# A minibinder on the helix and loops of HND50_14805

The binder covers a surface formed by a helix near the target's N-terminus and the loops beside it. The helix offers small hydrophobic side chains and lysines, while the loops present aromatic rings and exposed backbone. The target is the UPF0102 protein HND50_14805 from a Calditrichota bacterium, and the binder is a helical miniprotein of 85 residues. Nothing here comes from measurement: every structure and every effect on binding is predicted.

Target sequence: MGNKTANQVLGKKGEQLAKKYLEQAGHNIIAENYRSGRSELDIISQKDSTVVVSEVKSFYSKPLGAAEFRVNKRKQQQIIKGVYGFLSENPKYEGQDVRLDVIVVDFSSYPANITHHQSAFYDDGDY

Starting binder sequence: HKFTADKRREIIRALARALGLDREKIRELLEEGAAKGKSMADTVQALLNMVKEYARKNGEEVKFDDEEDFRILFVIVIELVFDDE

Co-folded model of the target and the binder:
Amino acid sequence: MGNKTANQVLGKKGEQLAKKYLEQAGHNIIAENYRSGRSELDIISQKDSTVVVSEVKSFYSKPLGAAEFRVNKRKQQQIIKGVYGFLSENPKYEGQDVRLDVIVVDFSSYPANITHHQSAFYDDGDY
Amino acid sequence: HKFTADKRREIIRALARALGLDREKIRELLEEGAAKGKSMADTVQALLNMVKEYARKNGEEVKFDDEEDFRILFVIVIELVFDDE
């Protein structure tokens, strides 16, 4: 009921702030909420010759000791699968380095506190 | 009886508007609170208290729920002051 509405607003506003942050940091935004199969990638951007896929996490009240930047393995696998889908569907980025970031947007303060965790996870290539 | 989340949101937004709590006023209050070391949650609680007092003084028969209405007001504040456009 009310919790679902708050999470939806936080997610949307957090993505808007993360996009602005990336633009101000020199990223060119390629896509937002990109769908490939069952995966959805929050923000895809490019800086220099690197494609950056950013997962956005938002909150306005955080428990003490919580690791807000952590993305569980199942979600990591979904994101990685989505990245392969994106590259397949957009061959002009083939051959570029790909970086997987997490952006945390903390609405508990004003202005919102944004923390950018570059290279937060990667395809470990477990073969 | 219970109002839906959407109806409660409408009521709280209308009361806040009647109090003159637009984007610029809420930003001012958030900046003032931050300068005094208050969290955004502290300021939103103060705003909720103002809304409740306004409703009481103006004979509004609104039964507030502290936890639910705090969350609703917090969302309204986020929508107003963190809008990109």

At the start, binder helix 4 lies against target Ala6, Val9, Leu10, Lys13 and Leu17, and also reaches Tyr60, Phe107, Tyr110 and Ala112. Binder helix 2 flanks Tyr110, and helix 3 meets Ser108. Each step mutates the current lead, the best design so far, which is initially the starting binder.

## The loop around target Tyr110

Step 1, Arg27Phe + Asp83Glu, is predicted to bind worse and is set aside. Binder Arg27 only grazes target Tyr110, while Asp83 forms a salt bridge with target Lys13. Glutamate keeps the charge but lengthens its reach. The variant has no reliable placement on the target, so its contacts cannot be read.

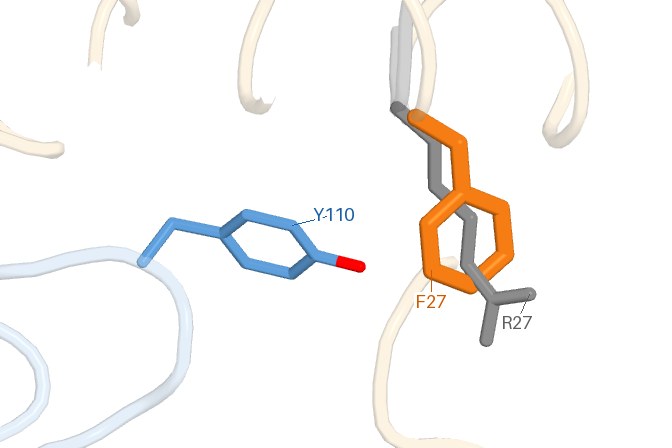
Arg27Phe beside target Tyr110, with the old side chain gray, the new one orange and target residues blue. In every panel, a dashed line is a polar contact in that particular model; only those that persist from model to model count as bonds in the text.

In step 2, Met40Ile + Arg71Asn + Phe82Asp, computed binding goes down, and the lead stands. Binder Met40 lies on target Ser108 and Ser109, Arg71 hydrogen-bonds to Asn3, and Phe82 nestles among Leu17, Phe107, Tyr110 and Ala112. The new complex is uncertain, but a charge in that hydrophobic pocket is a plausible liability.

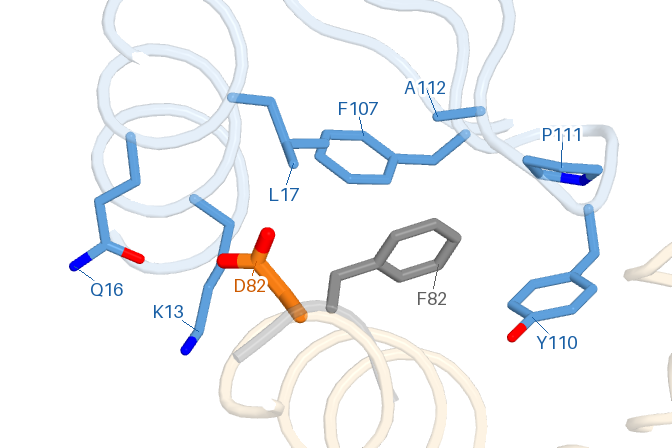
Phe82Asp, overlaid on the earlier pose, among target Leu17, Phe107, Tyr110 and Ala112.

Step 3, Met40Thr + Arg71Asp, gives a better predicted binder, which becomes the current lead. Binder Thr40 keeps the backbone pairing with target Ser108 and adds hydrogen bonds to the backbone of Ser109 and Tyr110, as a short hydroxyl side chain is suited to do. Binder position 71 exchanges its hydrogen bond to target Asn3 for one to Tyr60, which binder Ile78 now also touches. Either mutation could account for the gain.

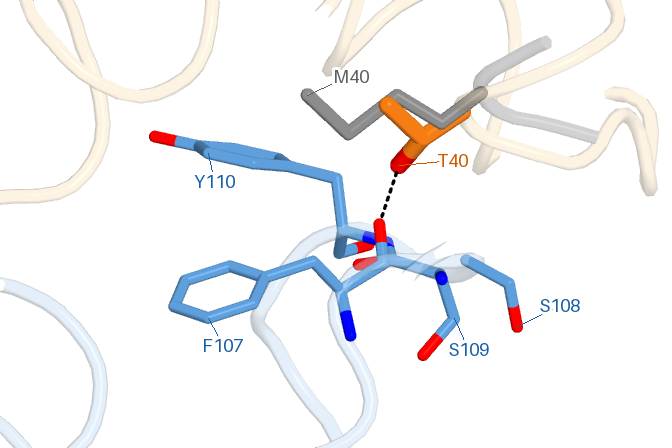
Met40Thr beside target Phe107, Ser108, Ser109 and Tyr110.

## Binder helix 4 and its neighbors

With Arg27Glu + Asp71Asn + Phe82Leu in step 4, computed binding goes down sharply, and the variant is dropped. In the lead, binder Arg27 hydrogen-bonds to target Tyr110 and Asp71 to Tyr60, while Phe82 rests against Phe107, Tyr110 and Ala112. A charge is reversed, another neutralized and a ring removed. No dependable model emerges to separate these effects.

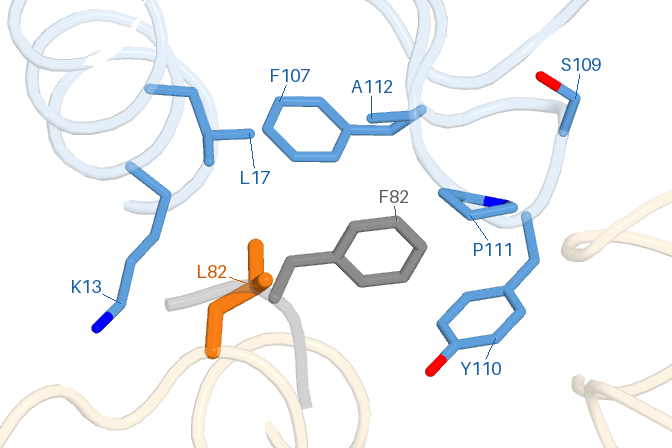
Phe82Leu near target Leu17, Phe107, Tyr110 and Ala112.

Step 5, Leu30Gly + Ala41Val + Val75Leu + Asp83Asn, is expected to hurt badly and is not kept. Binder Leu30 leans on target Tyr110 and Val75 on Ala6 and Val9, whereas Ala41 and Asp83 are marginal contacts. The variant's position is unresolved. Glycine may both uncover Tyr110 and loosen binder helix 2, and leucine may crowd the target helix.

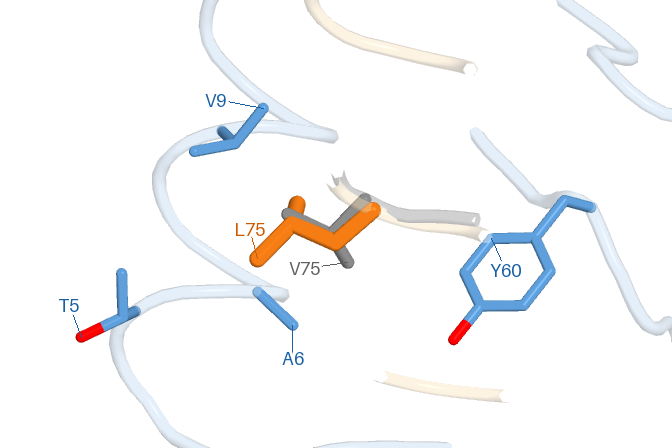
Val75Leu, overlaid on the earlier pose, facing target Thr5, Ala6, Val9 and Tyr60.

Ile78Met + Val81Tyr, step 6, makes a much poorer predicted binder, so the lead is unchanged. Binder Ile78 sits among target Lys13, Tyr60 and Phe107, and Val81 touches Tyr110. Replacing compact, branched side chains with a flexible chain and a large ring may spoil the fit, though no trustworthy complex shows how.

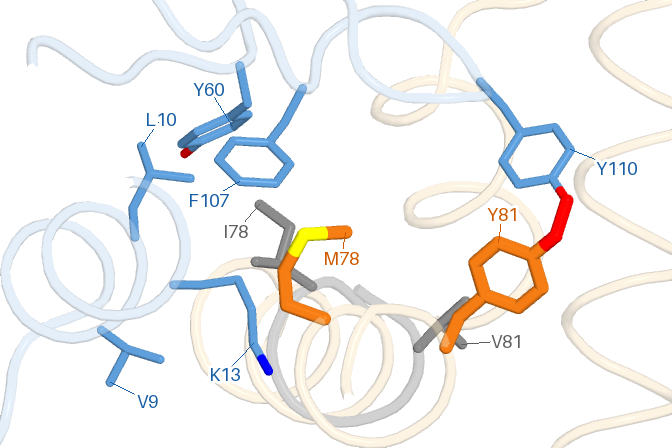
Ile78Met + Val81Tyr near target Leu10, Lys13, Tyr60, Phe107 and Tyr110.

Step 7, Glu31Arg + Ser39Thr + Asp83Pro, is predicted to be harmful and is discarded. Binder Glu31 lies against target Tyr110, Ser39 brushes Ser108, and Asp83 now only skims Lys13 and Leu17. Proline could distort the backbone just beyond binder helix 4, but the variant's placement is too doubtful to tell.

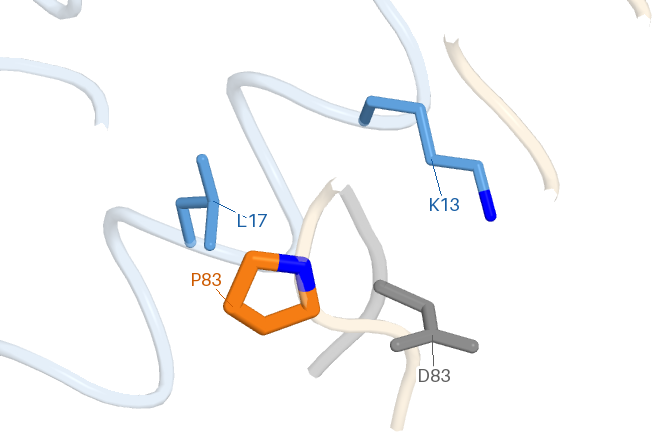
Asp83Pro beside target Lys13 and Leu17.

Step 8, Ala5Phe + Arg27Trp + Asp71Trp + Asp84Ala, is predicted to bind far worse and goes no further. Binder Ala5 has no lasting target contact, and Asp84 has little. Bulky tryptophans replace the residues that hydrogen-bond to target Tyr110 and Tyr60, a possible cause, although the binder finds no clear position.

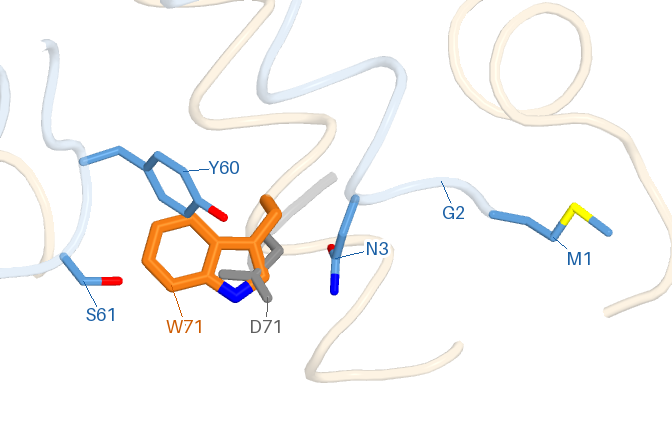
Asp71Trp near target Asn3, Tyr60 and Ser61.

Computed binding goes down with step 9, Leu30Ile + Asp83Glu, and the lead stays. Both mutations are conservative, one against target Tyr110 and the other near Lys13. The old contacts do not explain the loss, and the new ones are uncertain.

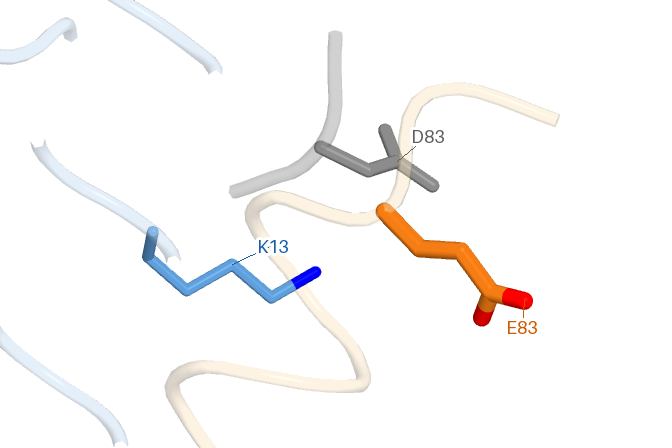
Asp83Glu beside target Lys13.

## The target backbone from Ser108 to Ala112

Step 10, Thr40Gly alone, yields a poorer predicted binder and is rejected. Binder Thr40 hydrogen-bonds along the target backbone from Ser108 to Tyr110, and the variant has no convincing pose. Glycine could still pair through its backbone, so the loss suggests that a side chain is needed to rest on the loop or steady binder helix 3.

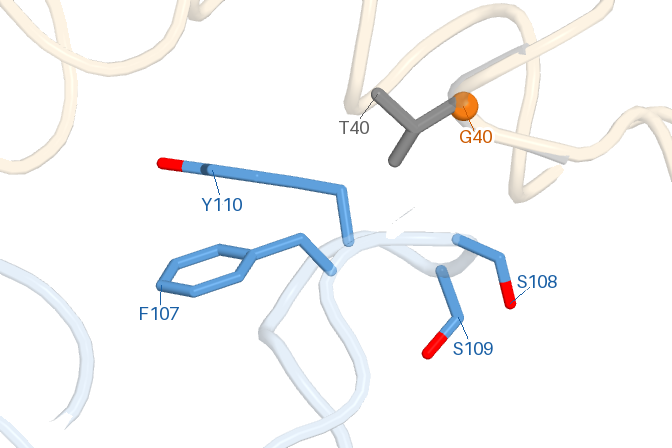
Thr40Gly, overlaid on the earlier pose, beside target residues Phe107 to Tyr110.

In step 11, Glu79Asp + Asp84Glu, computed binding stays about level, and neither mutation is kept. Binder Asp79 preserves the contacts with target Val9 and Lys13. The longer Glu84 reaches target Gln16 and bonds through its backbone to Lys20, while binder Phe82 loses its backbone hydrogen bond to Lys13. These small exchanges apparently cancel or matter little.

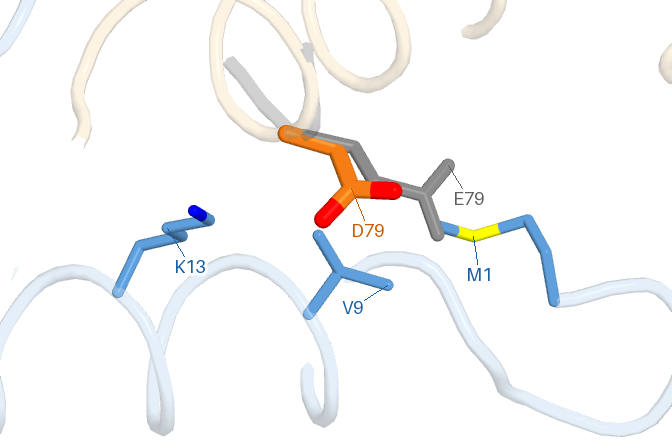
Glu79Asp near target Met1, Val9 and Lys13.

Step 12, Phe82Tyr, is predicted to be helpful and becomes the current lead. The ring keeps its contacts with target Phe107, Tyr110 and Ala112 and now reaches Leu17. Tyrosine also hydrogen-bonds to the Ala112 backbone, presumably through its hydroxyl. This appears to outweigh the lost bond to target Lys13 and the lost packing of binder Thr40 on Ser109 and Ile78 on Tyr60.

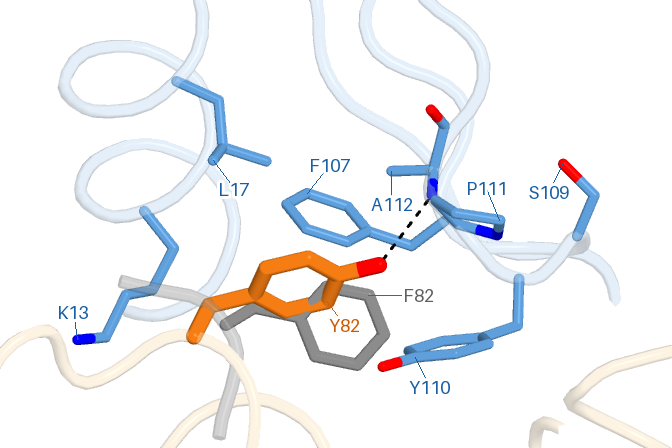
Phe82Tyr among target Leu17, Phe107, Tyr110 and Ala112.

Ile12Ala + Thr40Met, step 13, is predicted to be harmless but no better, so the lead retains Ile12 and Thr40. Binder position 12 has no steady target contact in either form. Met40 keeps the backbone pairing with target Ser108 and trades the hydrogen bonds to Ser109 and Tyr110 for packing against them. Either way of holding this loop seems to serve.

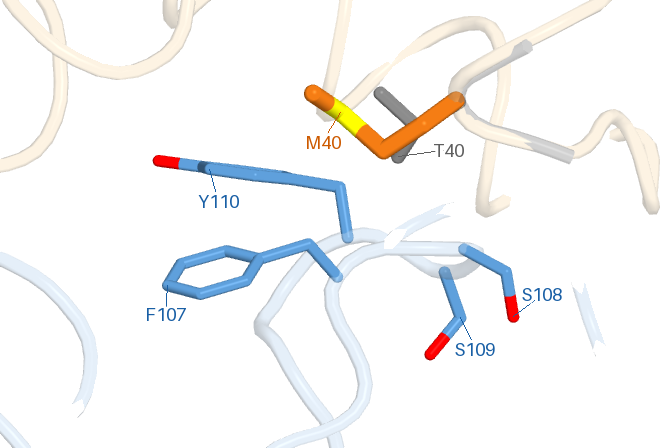
Thr40Met beside target Phe107, Ser108, Ser109 and Tyr110.

## Target Tyr60 and the N-terminal helix

In step 14, Ala34Thr + Ala41Glu + Phe74Asn + Glu79Ile, computed binding goes up, and all four are carried forward. Binder Thr34 meets target Ser109 and hydrogen-bonds to the Tyr110 backbone. Glu41 reaches target Tyr60 and bonds to Ser61, Asn74 keeps Tyr60 but gives up Phe107, and Ile79 offers Val9 a fully hydrophobic partner.

The binder also shifts. Its Phe3 gains backbone pairing with target Lys4 and packing on Val9, while its Ile78 leaves Lys13 and Tyr82 loses packing on Ala112. The gain cannot be assigned to one mutation.

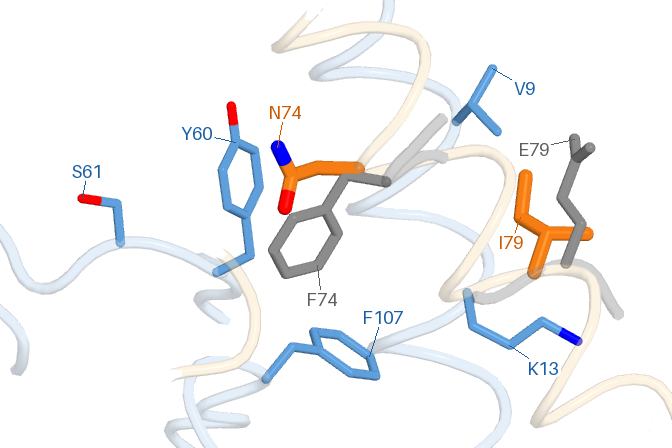
Phe74Asn + Glu79Ile near target Val9, Lys13, Tyr60 and Phe107.

Step 15, Glu31Arg, leaves computed binding essentially unchanged and is not adopted. Both side chains lie against target Tyr110, and binder Tyr82 regains its packing on Ala112. Tolerance of a charge reversal suggests that the contact depends on the side chain's hydrocarbon stem.

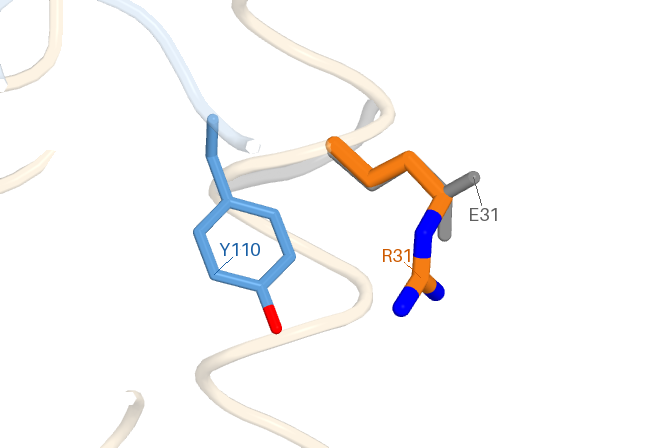
Glu31Arg against target Tyr110.

Step 16, Phe3Ala + Glu31Asp + Ile78Leu + Asp84Gly, is expected to hurt severely, and the lead holds. Alanine removes the ring lying on target Ala6 and Val9, aspartate shortens the stem on Tyr110, and leucine reshapes the contact with Leu10, Tyr60 and Phe107. Binder Asp84 hardly reaches the target. With no credible complex, the cause remains open.

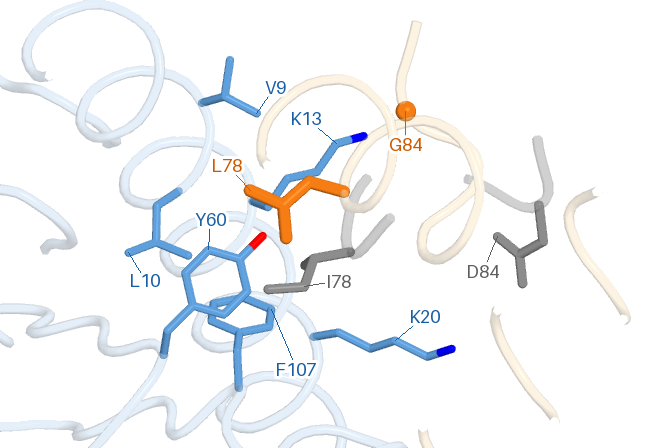
Ile78Leu + Asp84Gly near target Leu10, Lys13, Lys20, Tyr60 and Phe107.

Arg27Lys + Val75Ala + Ile78Leu, step 17, is predicted to bind worse and is set aside. Binder Lys27 still touches target Tyr110, but the pose moves. Ala75 meets target Thr5 and Ala6 instead of Ala6, Val9 and Leu10, while Leu78 lies on Val9 and Leu10, abandoning Tyr60 and Phe107. Binder Phe3 loses Lys4 and Val9, and Asp71 switches from Tyr60 to the Ala6 backbone. Losing both aromatic partners at position 78 may contribute.

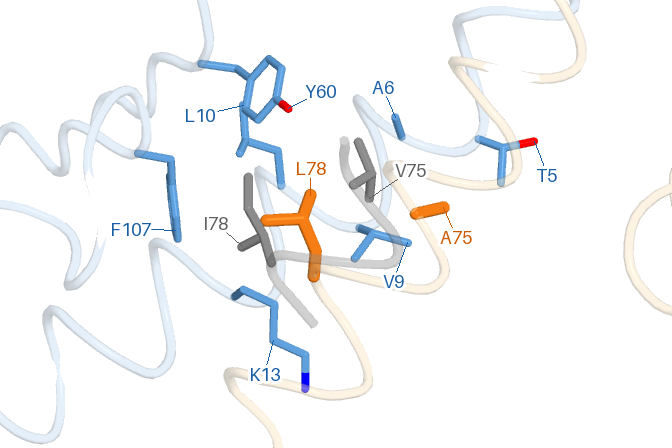
Ile78Leu + Val75Ala near target Ala6, Val9, Leu10, Tyr60 and Phe107.

Step 18, Arg8Ala + Asn74Phe + Glu85Gln, gives a far poorer predicted binder and is dropped. Binder position 8 loses target Met1, and position 85 its faint contact with Lys20. Phe74 still touches target Tyr60, but binder Phe3 loses Lys4 and Val9, and Val75 loses Leu10. Earlier leads carried Phe74, so any harm from it probably depends on its surroundings.

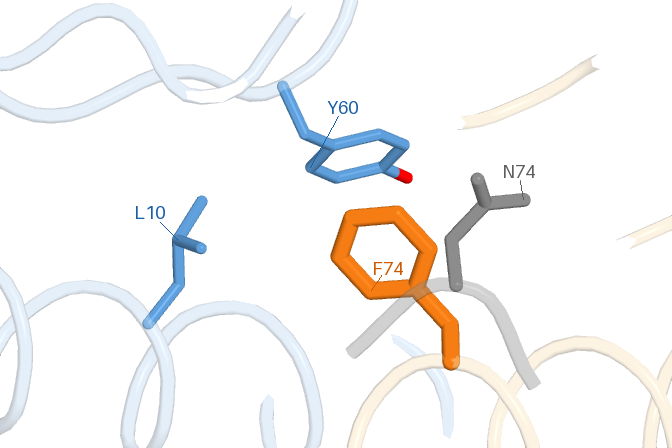
Asn74Phe near target Leu10 and Tyr60.

Step 19, Glu31Arg + Asn74Met + Val75Ala, is predicted to bind better and becomes the current lead. Binder Arg31 stays on target Tyr110, flexible Met74 spans Ala6 and Tyr60, and Ala75 retains only Val9. As the pose shifts, binder Phe70 reaches target Tyr60, and Asp71 meets Thr5 and bonds to the Ala6 backbone. Binder Phe3 again loses Lys4 and Val9, and Glu41 its bond to Ser61. Since Glu31Arg alone changes little, the gain probably involves positions 74 and 75.

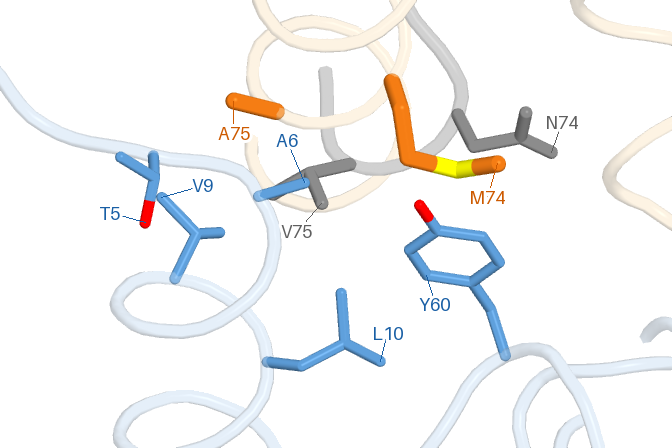
Val75Ala + Asn74Met near target Thr5, Ala6, Val9, Leu10 and Tyr60.

## What the target surface asks of a binder

The design from step 19 is the best overall, a far better predicted binder than the start, with a confidently modelled interface.

Final binder sequence: HKFTADKRREIIRALARALGLDREKIRELLREGTAKGKSTEDTVQALLNMVKEYARKNGEEVKFDDEEDFDILMAIVIILVYDDE

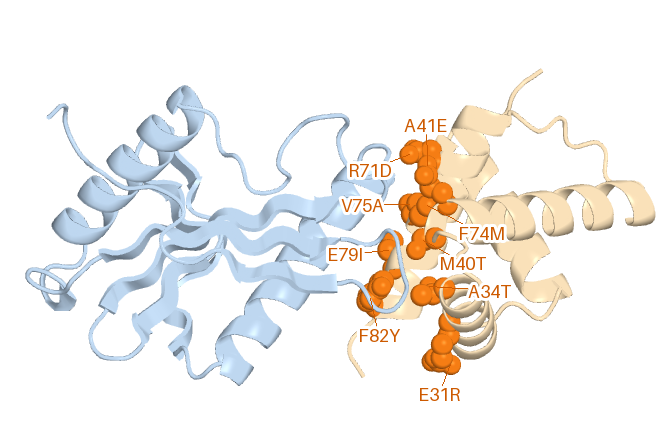
The final complex, with the target pale blue, the binder pale orange and side chains that differ from the start as orange spheres.

The predictions favor a largely hydrophobic face on binder helix 4. Ile78 lies centrally against target Val9, Leu10, Lys13 and Phe107, with Ala75 and Ile79 on Val9 and Met74 reaching from Ala6 to Tyr60. The best-supported choice is tyrosine at binder position 82, which fills an aromatic pocket and bonds to the Ala112 backbone.

Around target Tyr110, they favor the hydrocarbon surfaces of binder Arg27, Leu30, Val81 and a long side chain of either charge at position 31. Binder Thr34 and Thr40 hydrogen-bond to the loop's backbone, although methionine also serves at 40. At the edges, binder Glu41 and Phe70 flank target Tyr60, Asp71 bonds to the Ala6 backbone, and Asp84 forms a salt bridge with Lys20.

Glycine at binder position 40 is the clearest thing to avoid. Replacing Ile78, Leu30 or Arg27, or removing the ring at 82, also accompanies poorer predicted binding, though only in combinations that leave the individual effects uncertain.